# Recognition of an acylphosphatase by a nanobody

The target is an acylphosphatase from Bacillaceae: MECWLMKVYGRVQGVGFRYFTQTEALTLNINGWAKNEDDGTVTVYAIGTASSLEAFLTKVETGPPFAKVKKVTVNKQEEWTNPSTFQIR

The starting nanobody, numbered sequentially rather than by an antibody scheme, is: QVQLQESGGGLVQAGGSLRLSCAASGRTSGIITMAWFRQTPGKEREFVAAIELFDGQPLYADSVKGRLTISRGNAKNTVSLQMNVLKPDDTAVYYCAAYWGTPTDSKLYWGQGTQVTVSS

All structures and effects described here come from computation, and none has been measured by experiment.

## CDR3 and the flank of CDR2

The first step is Asp55→Asn + Leu59→Ile + Tyr99→Lys. In the starting binder, Asp55 forms a salt bridge with target Arg18, Leu59 rests against target Arg11, and Tyr99 lies against target Pro64, Pro65 and Phe66. In the prediction, the combination seems to hurt binding severely, so the starting design remains the parent, the best design so far. The variant has no reliable docked position. Losing a charge pair and putting lysine against nonpolar rings could both be costly, but their effects cannot be separated.

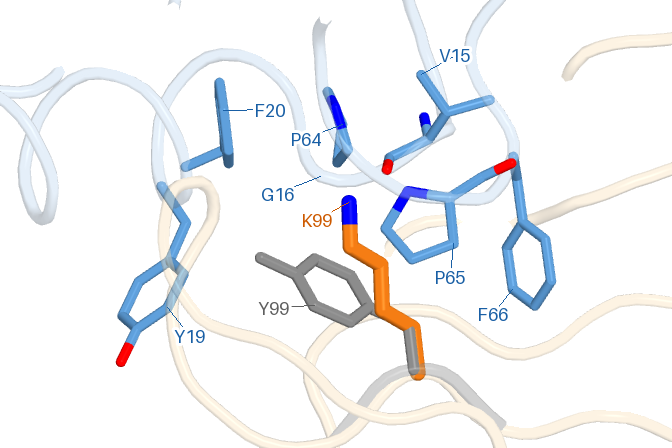
Tyr99→Lys overlaid on the parent's pose near target Pro64, Pro65 and Phe66, with the old side chain gray, the new one orange and target residues blue. Each close-up shows one of several predicted models, with close polar atoms joined by dashes; the text goes by what most predictions agree on, which may be fewer bonds.

Tyr99→His changes only the binder ring that meets target Pro64, Pro65 and Phe66. Relative to the parent, the variant is predicted to bind worse and is set aside. Histidine no longer reaches target Pro64, and hydrogen bonds disappear between binder Thr33 and target Val15 and between binder Gly101 and target Tyr19. The smaller, more polar ring probably fills this site less well.

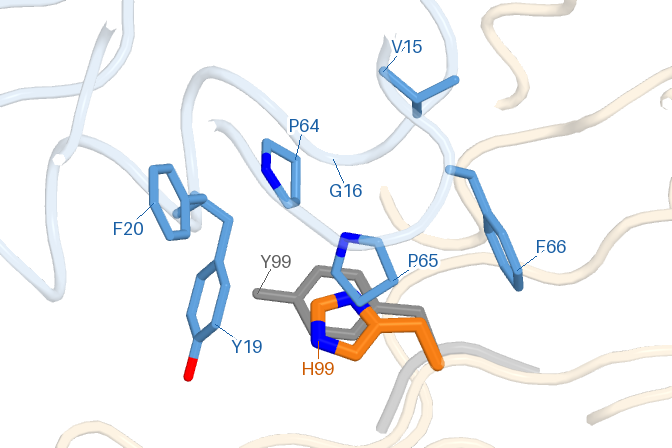
Tyr99→His beside target Pro64, Pro65 and Phe66.

Gln57→Val + Leu59→Asp alters CDR2 residues that touch target Gly14 and Arg11, respectively. The pair is expected to leave the nanobody better able to bind, and it becomes the parent. Both new residues keep the same partners. Aspartate may complement the arginine's positive charge, although no salt bridge is modelled, and valine may offer a less flexible surface to the glycine. Neither can be credited alone.

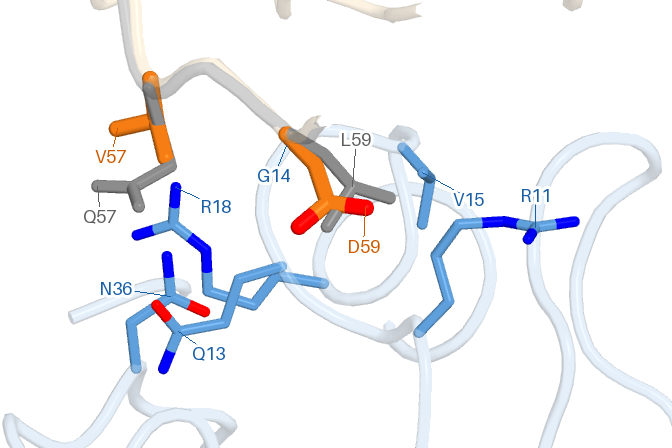
Gln57→Val + Leu59→Asp with target Arg11, Gln13 and Gly14.

Trp100→Ser replaces a CDR3 residue that has no persistent contact with the target. Following this substitution, the modelled complex shows impaired binding, and the parent stands. Serine makes no lasting contact either, but binder Pro103 now meets target Thr23, while hydrogen bonds are lost from binder Glu52 to target Val15 and from binder Gly101 to target Tyr19. The effect is probably indirect, through the shape of CDR3 in this parent.

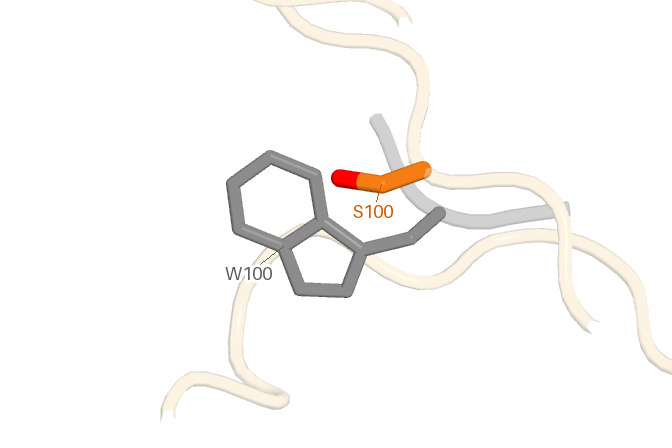
Trp100→Ser, with no target residue near enough to draw.

Tyr99→Trp enlarges the ring facing target Pro64, Pro65 and Phe66. By computation it seems binding-neutral, and tyrosine is retained. Tryptophan keeps those partners and also reaches target Gly16, Tyr19 and Phe20. Binder Glu52 gains contact with target Val15, while binder Gly101 loses its hydrogen bond to target Tyr19. The site apparently accepts a larger aromatic group without rewarding the extra contact.

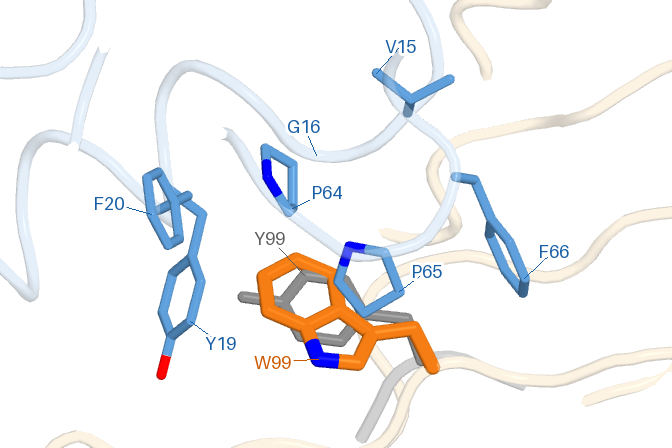
Tyr99→Trp among target Tyr19, Phe20, Pro64, Pro65 and Phe66.

## The target's Gly14–Gly16 loop and adjoining helix

Thr33→Val changes a CDR1 residue that hydrogen-bonds to the backbone of target Val15 and Gly16 and sits against target Val15 and Phe66. Compared with the parent, the variant is predicted to bind better and is carried forward. Valine gives up the hydrogen bonds but preserves the packing. With nearly the same shape and a methyl in place of the hydroxyl, it probably suits these nonpolar neighbours and costs less to remove from water.

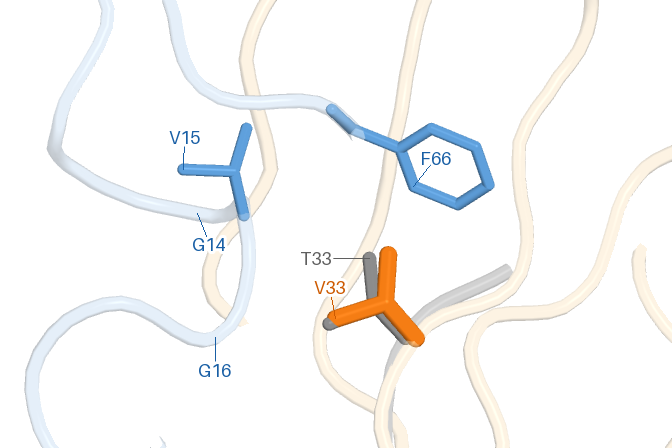
Thr33→Val beside target Val15, Gly16 and Phe66.

The next step is Glu52→Asn. In the parent, this glutamate hydrogen-bonds to the backbone of target Gly14, Val15 and Gly16 and forms a salt bridge with target Arg18. The substitution is expected to leave the nanobody far less able to bind and is dropped. Asparagine only grazes target Gly14, and binder Val57 and Asp59 lose their contacts with target Gly14 and Arg11. A shorter, neutral side chain evidently cannot replace the carboxylate, which may anchor this stretch of CDR2.

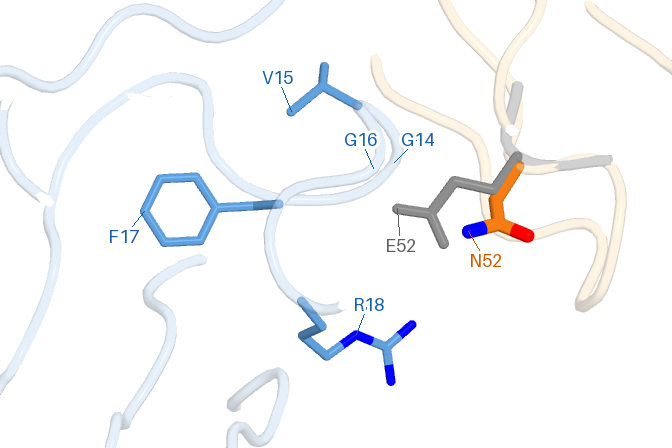
Glu52→Asn with target Gly14, Val15, Gly16 and Arg18.

Glu52→Arg + Asp59→Ser + Gly101→Lys changes the same glutamate, the aspartate beside target Arg11, and the glycine whose backbone bonds to target Tyr19. After these substitutions, the computed complex shows greatly impaired binding, and the parent is kept. Binder Ser59 still meets target Arg11, and Lys101 lies against target Tyr19 and Thr23. Binder Arg52 touches target Gly14 but lacks the backbone bonds and brings positive charge close to target Arg18. That mismatch is a plausible cause, though it is not isolated.

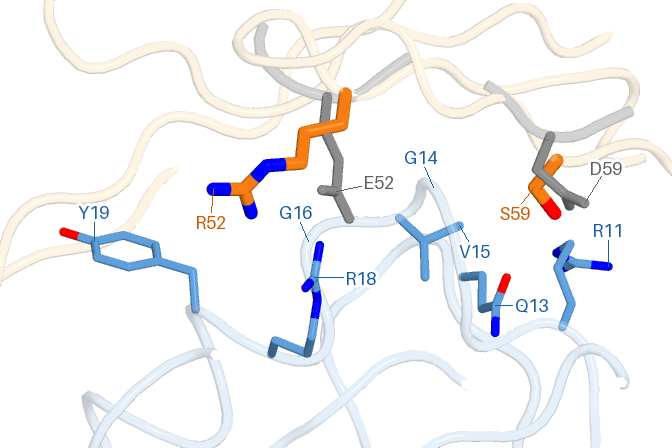
Glu52→Arg + Asp59→Ser near target Arg11, Gly14 and Arg18.

Thr102→Val removes a hydroxyl from a CDR3 residue that just brushes target Tyr19 and Thr23. The prediction suggests little change in binding, so threonine stays. Valine makes equally light contact, and the position is probably too peripheral for this difference in polarity to matter.

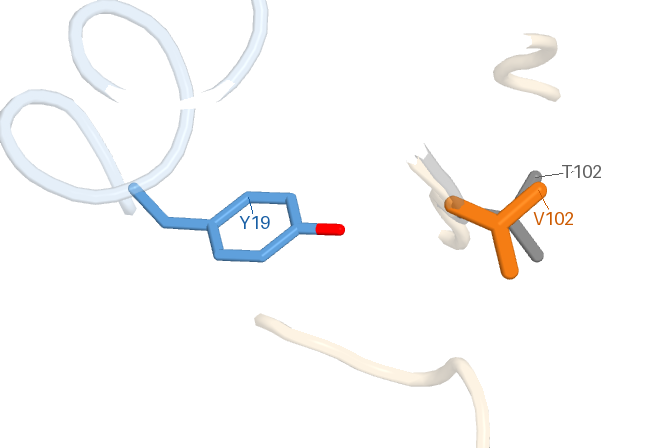
Thr102→Val near target Tyr19.

## Around the target's Phe66

Ile32→Val + Ile51→Gly + Tyr99→Ile involves all three CDRs. Binder Ile32 rests on target Tyr19, Ile51 skims target Gly14, and Tyr99 covers target Pro64, Pro65 and Phe66. Relative to the parent, the variant is predicted to bind far worse and is discarded. No dependable binding geometry emerges. Loss of the aromatic ring may contribute, as may a loosening of CDR2 by glycine.

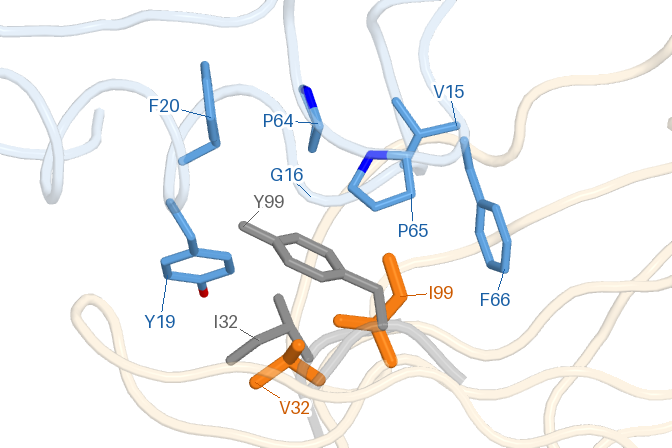
Tyr99→Ile + Ile32→Val with target Tyr19, Pro64, Pro65 and Phe66.

Val57→Thr + Asp59→Thr + Tyr99→Met replaces the binder's contacts with target Gly14, Arg11 and the Pro64–Phe66 loop, respectively. The set is expected to leave the nanobody less able to bind and is not adopted. Binder Thr57 still meets target Gly14, Thr59 adds target Gln13 and Gly14, and Met99 misses target Pro64. Binder Pro103 and Thr104 settle against the target helix, but Glu52 and Gly101 lose hydrogen bonds to target Gly14 and Tyr19. The added contacts apparently do not make up for the losses.

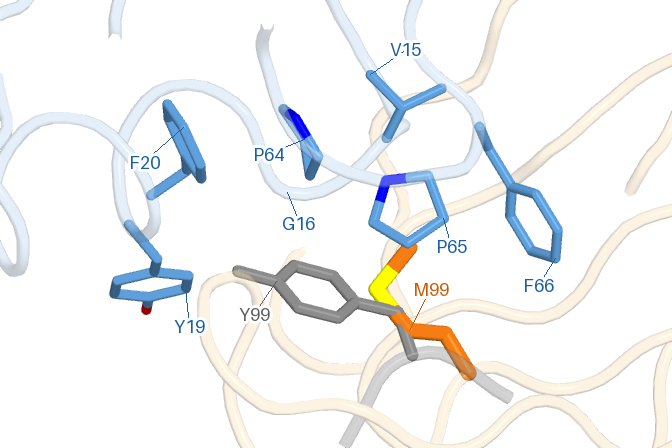
Tyr99→Met beside target Pro64, Pro65 and Phe66.

Ala97→Ile + Leu108→Ile alters CDR3 residues that both touch target Phe66, with Leu108 also meeting target Pro65. Following the change, the modelled complex shows much weaker binding, and the parent stands. The isoleucines keep the same partners, so the contacts do not explain the loss. Extra bulk at binder position 97 is one possibility.

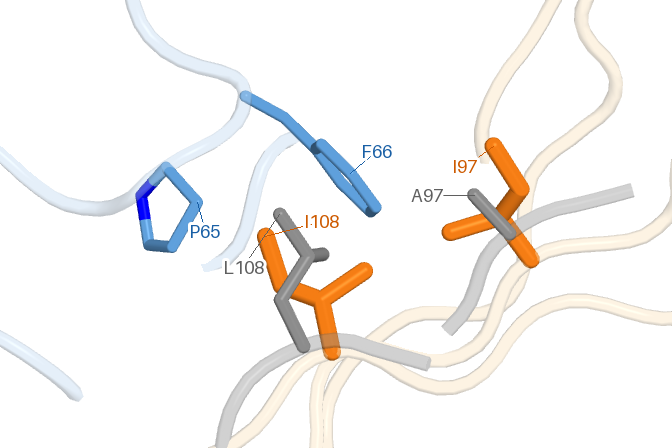
Ala97→Ile + Leu108→Ile with target Pro65 and Phe66.

Val33→Trp puts a large ring where valine fits against target Val15 and Phe66. In the computation it seems to hurt binding badly, and valine is kept. The variant cannot be placed on the target with confidence. Since both threonine and valine fit here, the likely problem is lack of room.

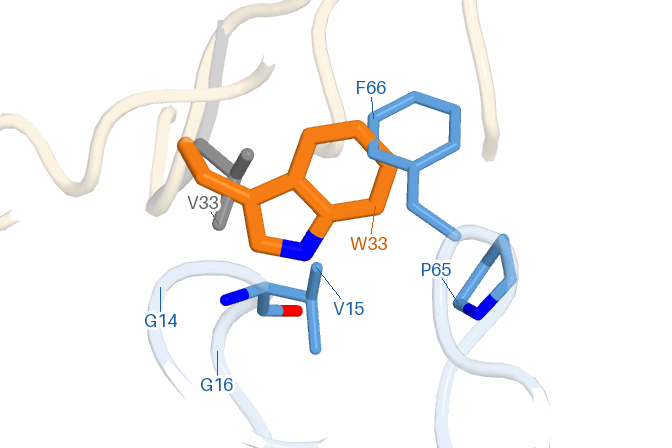
Val33→Trp overlaid on the parent's pose, near target Val15 and Phe66.

Val33→Trp + Ala50→Gln + Thr102→Arg repeats that substitution alongside two at lightly engaged positions: Ala50 skims target Gly14 and Val15, and Thr102 skims target Tyr19 and Thr23. Against the parent, the variant is predicted to bind far worse and is rejected. Its placement is again uncertain. The tryptophan could account for the loss by itself, so little can be inferred about its companions.

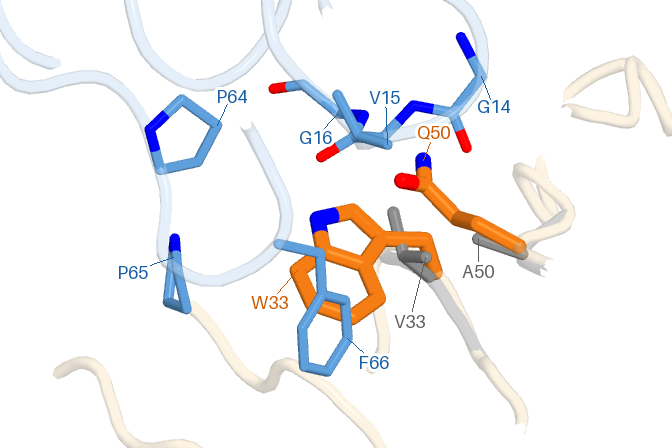
Val33→Trp + Ala50→Gln overlaid on the parent's pose, near target Gly14, Val15 and Phe66.

Ala35→Asp + Ala50→Gly + Thr102→Val changes an alanine that touches target Phe66, along with the same two lightly engaged positions. The variant is expected to be far less able to bind, and the parent is unchanged. No trustworthy arrangement of the complex is found. Thr102→Val is about neutral alone, so suspicion falls on a charge buried beside the phenyl ring, or on flexibility introduced by glycine.

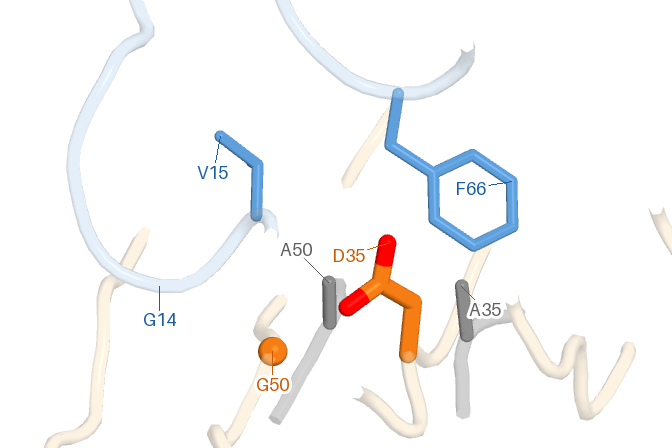
Ala35→Asp + Ala50→Gly with target Gly14, Val15 and Phe66.

Ala97→Leu enlarges the other binder alanine touching target Phe66. With this substitution, the computed complex shows severely impaired binding, so alanine stays. Leucine still meets the same ring, and the contacts alone offer no explanation. Taken with the earlier isoleucine variant, the result suggests that this position has room only for a small side chain.

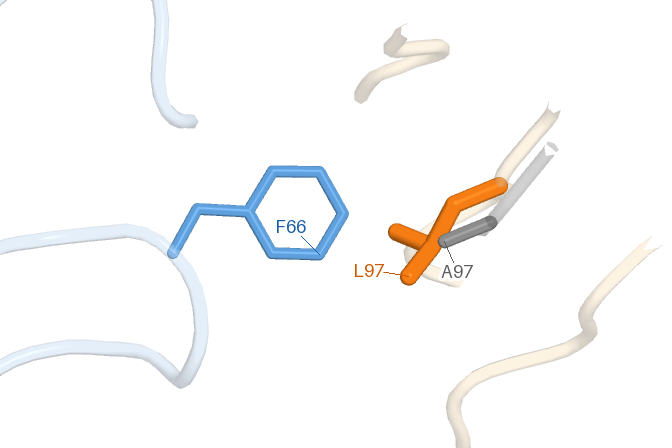
Ala97→Leu beside target Phe66.

## CDR2 and CDR3 along the target's helix

Glu52→Tyr + Tyr99→Thr + Pro103→Tyr replaces the carboxylate held by target Gly14–Gly16 and Arg18, the ring on target Pro64–Phe66, and a proline that brushes target Tyr19, Thr23 and Thr27. As modelled, the combination seems very damaging to binding and is set aside. The variant finds no well-defined position on the target, plausibly because central polar and aromatic contacts are removed together.

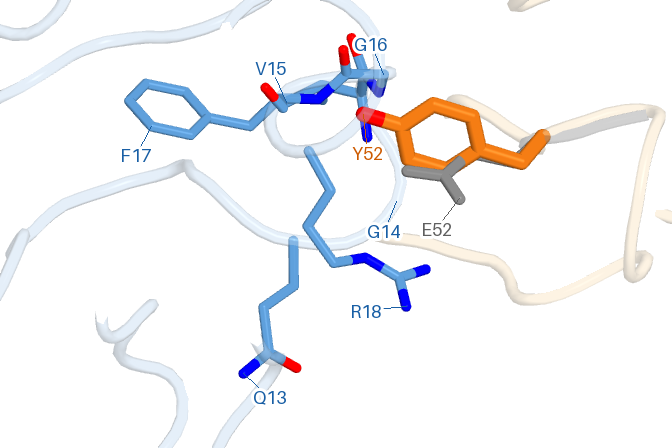
Glu52→Tyr overlaid on the parent's pose, near target Gly14, Val15, Gly16 and Arg18.

Gly101→Leu adds a side chain where the binder's backbone hydrogen-bonds to target Tyr19. Relative to the parent, the variant is predicted to bind better and takes its place. Leucine lies against target Tyr19 and Thr23. Covering this helix surface probably outweighs the loss of both the glycine's hydrogen bond and the one between binder Glu52 and target Gly14. Lysine reaches the same target residues in an earlier step, but its effect there is obscured by the accompanying substitutions.

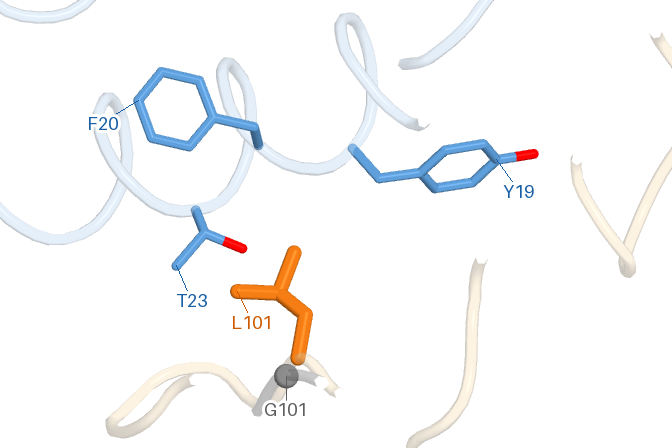
Gly101→Leu with target Tyr19, Phe20 and Thr23.

Phe54→Ile + Pro58→Thr + Trp100→Ser changes a ring resting on target Tyr19, a proline grazing target Gly14, and the tryptophan with no lasting target contact. The set is expected to leave the nanobody better able to bind and is adopted. Binder Ile54 only brushes target Tyr19, Thr58 skims target Gln13 and Gly14, and Ser100 remains unengaged. Binder Glu52 regains its bond to target Gly14, while target Tyr19 gains a hydrogen bond with binder Asp55 and loses contact with binder Ile32. A resettling of CDR2 may explain the gain, but no single substitution can claim it, particularly as Trp100→Ser alone is unfavorable in an earlier parent.

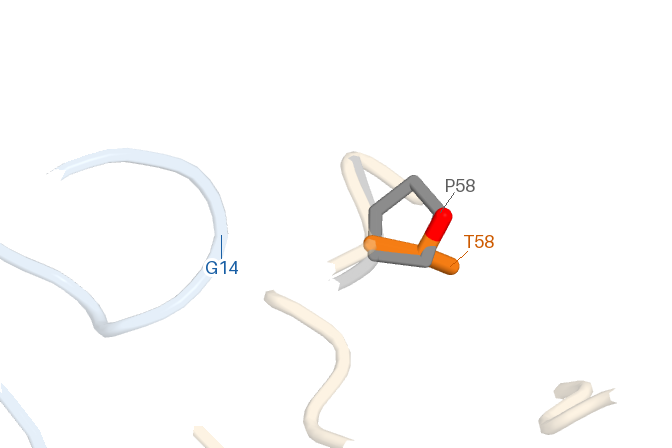
Pro58→Thr near target Gly14.

## The interface as a whole

The best design carries Thr33→Val + Phe54→Ile + Gln57→Val + Pro58→Thr + Leu59→Asp + Trp100→Ser + Gly101→Leu. Its interface is modelled with confidence, and it is predicted to bind far better than the starting nanobody.

Its sequence is: QVQLQESGGGLVQAGGSLRLSCAASGRTSGIIVMAWFRQTPGKEREFVAAIELIDGVTDYADSVKGRLTISRGNAKNTVSLQMNVLKPDDTAVYYCAAYSLTPTDSKLYWGQGTQVTVSS

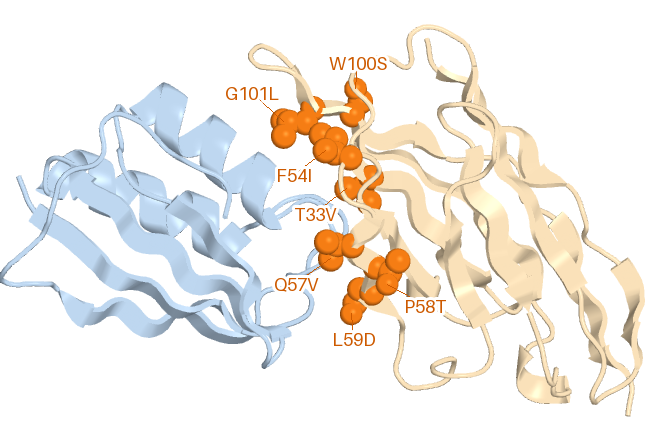
The final complex, with the target pale blue, the binder pale orange and side chains that differ from the start as orange spheres.

On the polar side of the site, the predictions favor glutamate at binder position 52, where it engages both the backbone of target Gly14–Gly16 and the charge of target Arg18. Binder Asp55 shares that arginine and bonds to target Tyr19. Valine at 57 and aspartate at 59 are favored as a pair, facing target Gly14 and Arg11, with the binder's framework Phe47 also meeting the latter.

Around target Phe66, the predictions favor a closely fitted nonpolar pocket: valine at binder position 33, alanine at 97 and probably at 35, and tyrosine or tryptophan at 99, with binder Phe37 and Leu108 completing the lining. Leucine at 101 extends the nonpolar contact over target Tyr19, Phe20 and Thr23.

The predictions disfavor losing the carboxylate at binder position 52, adding bulk at 33 or 97, and shrinking the ring at 99. On the weaker evidence of combined substitutions, they also disfavor a nonaromatic residue at 99 or a charge at 35. Nonpolar surface appears most useful where it preserves an existing fit, as at 33, or covers available target surface, as at 101.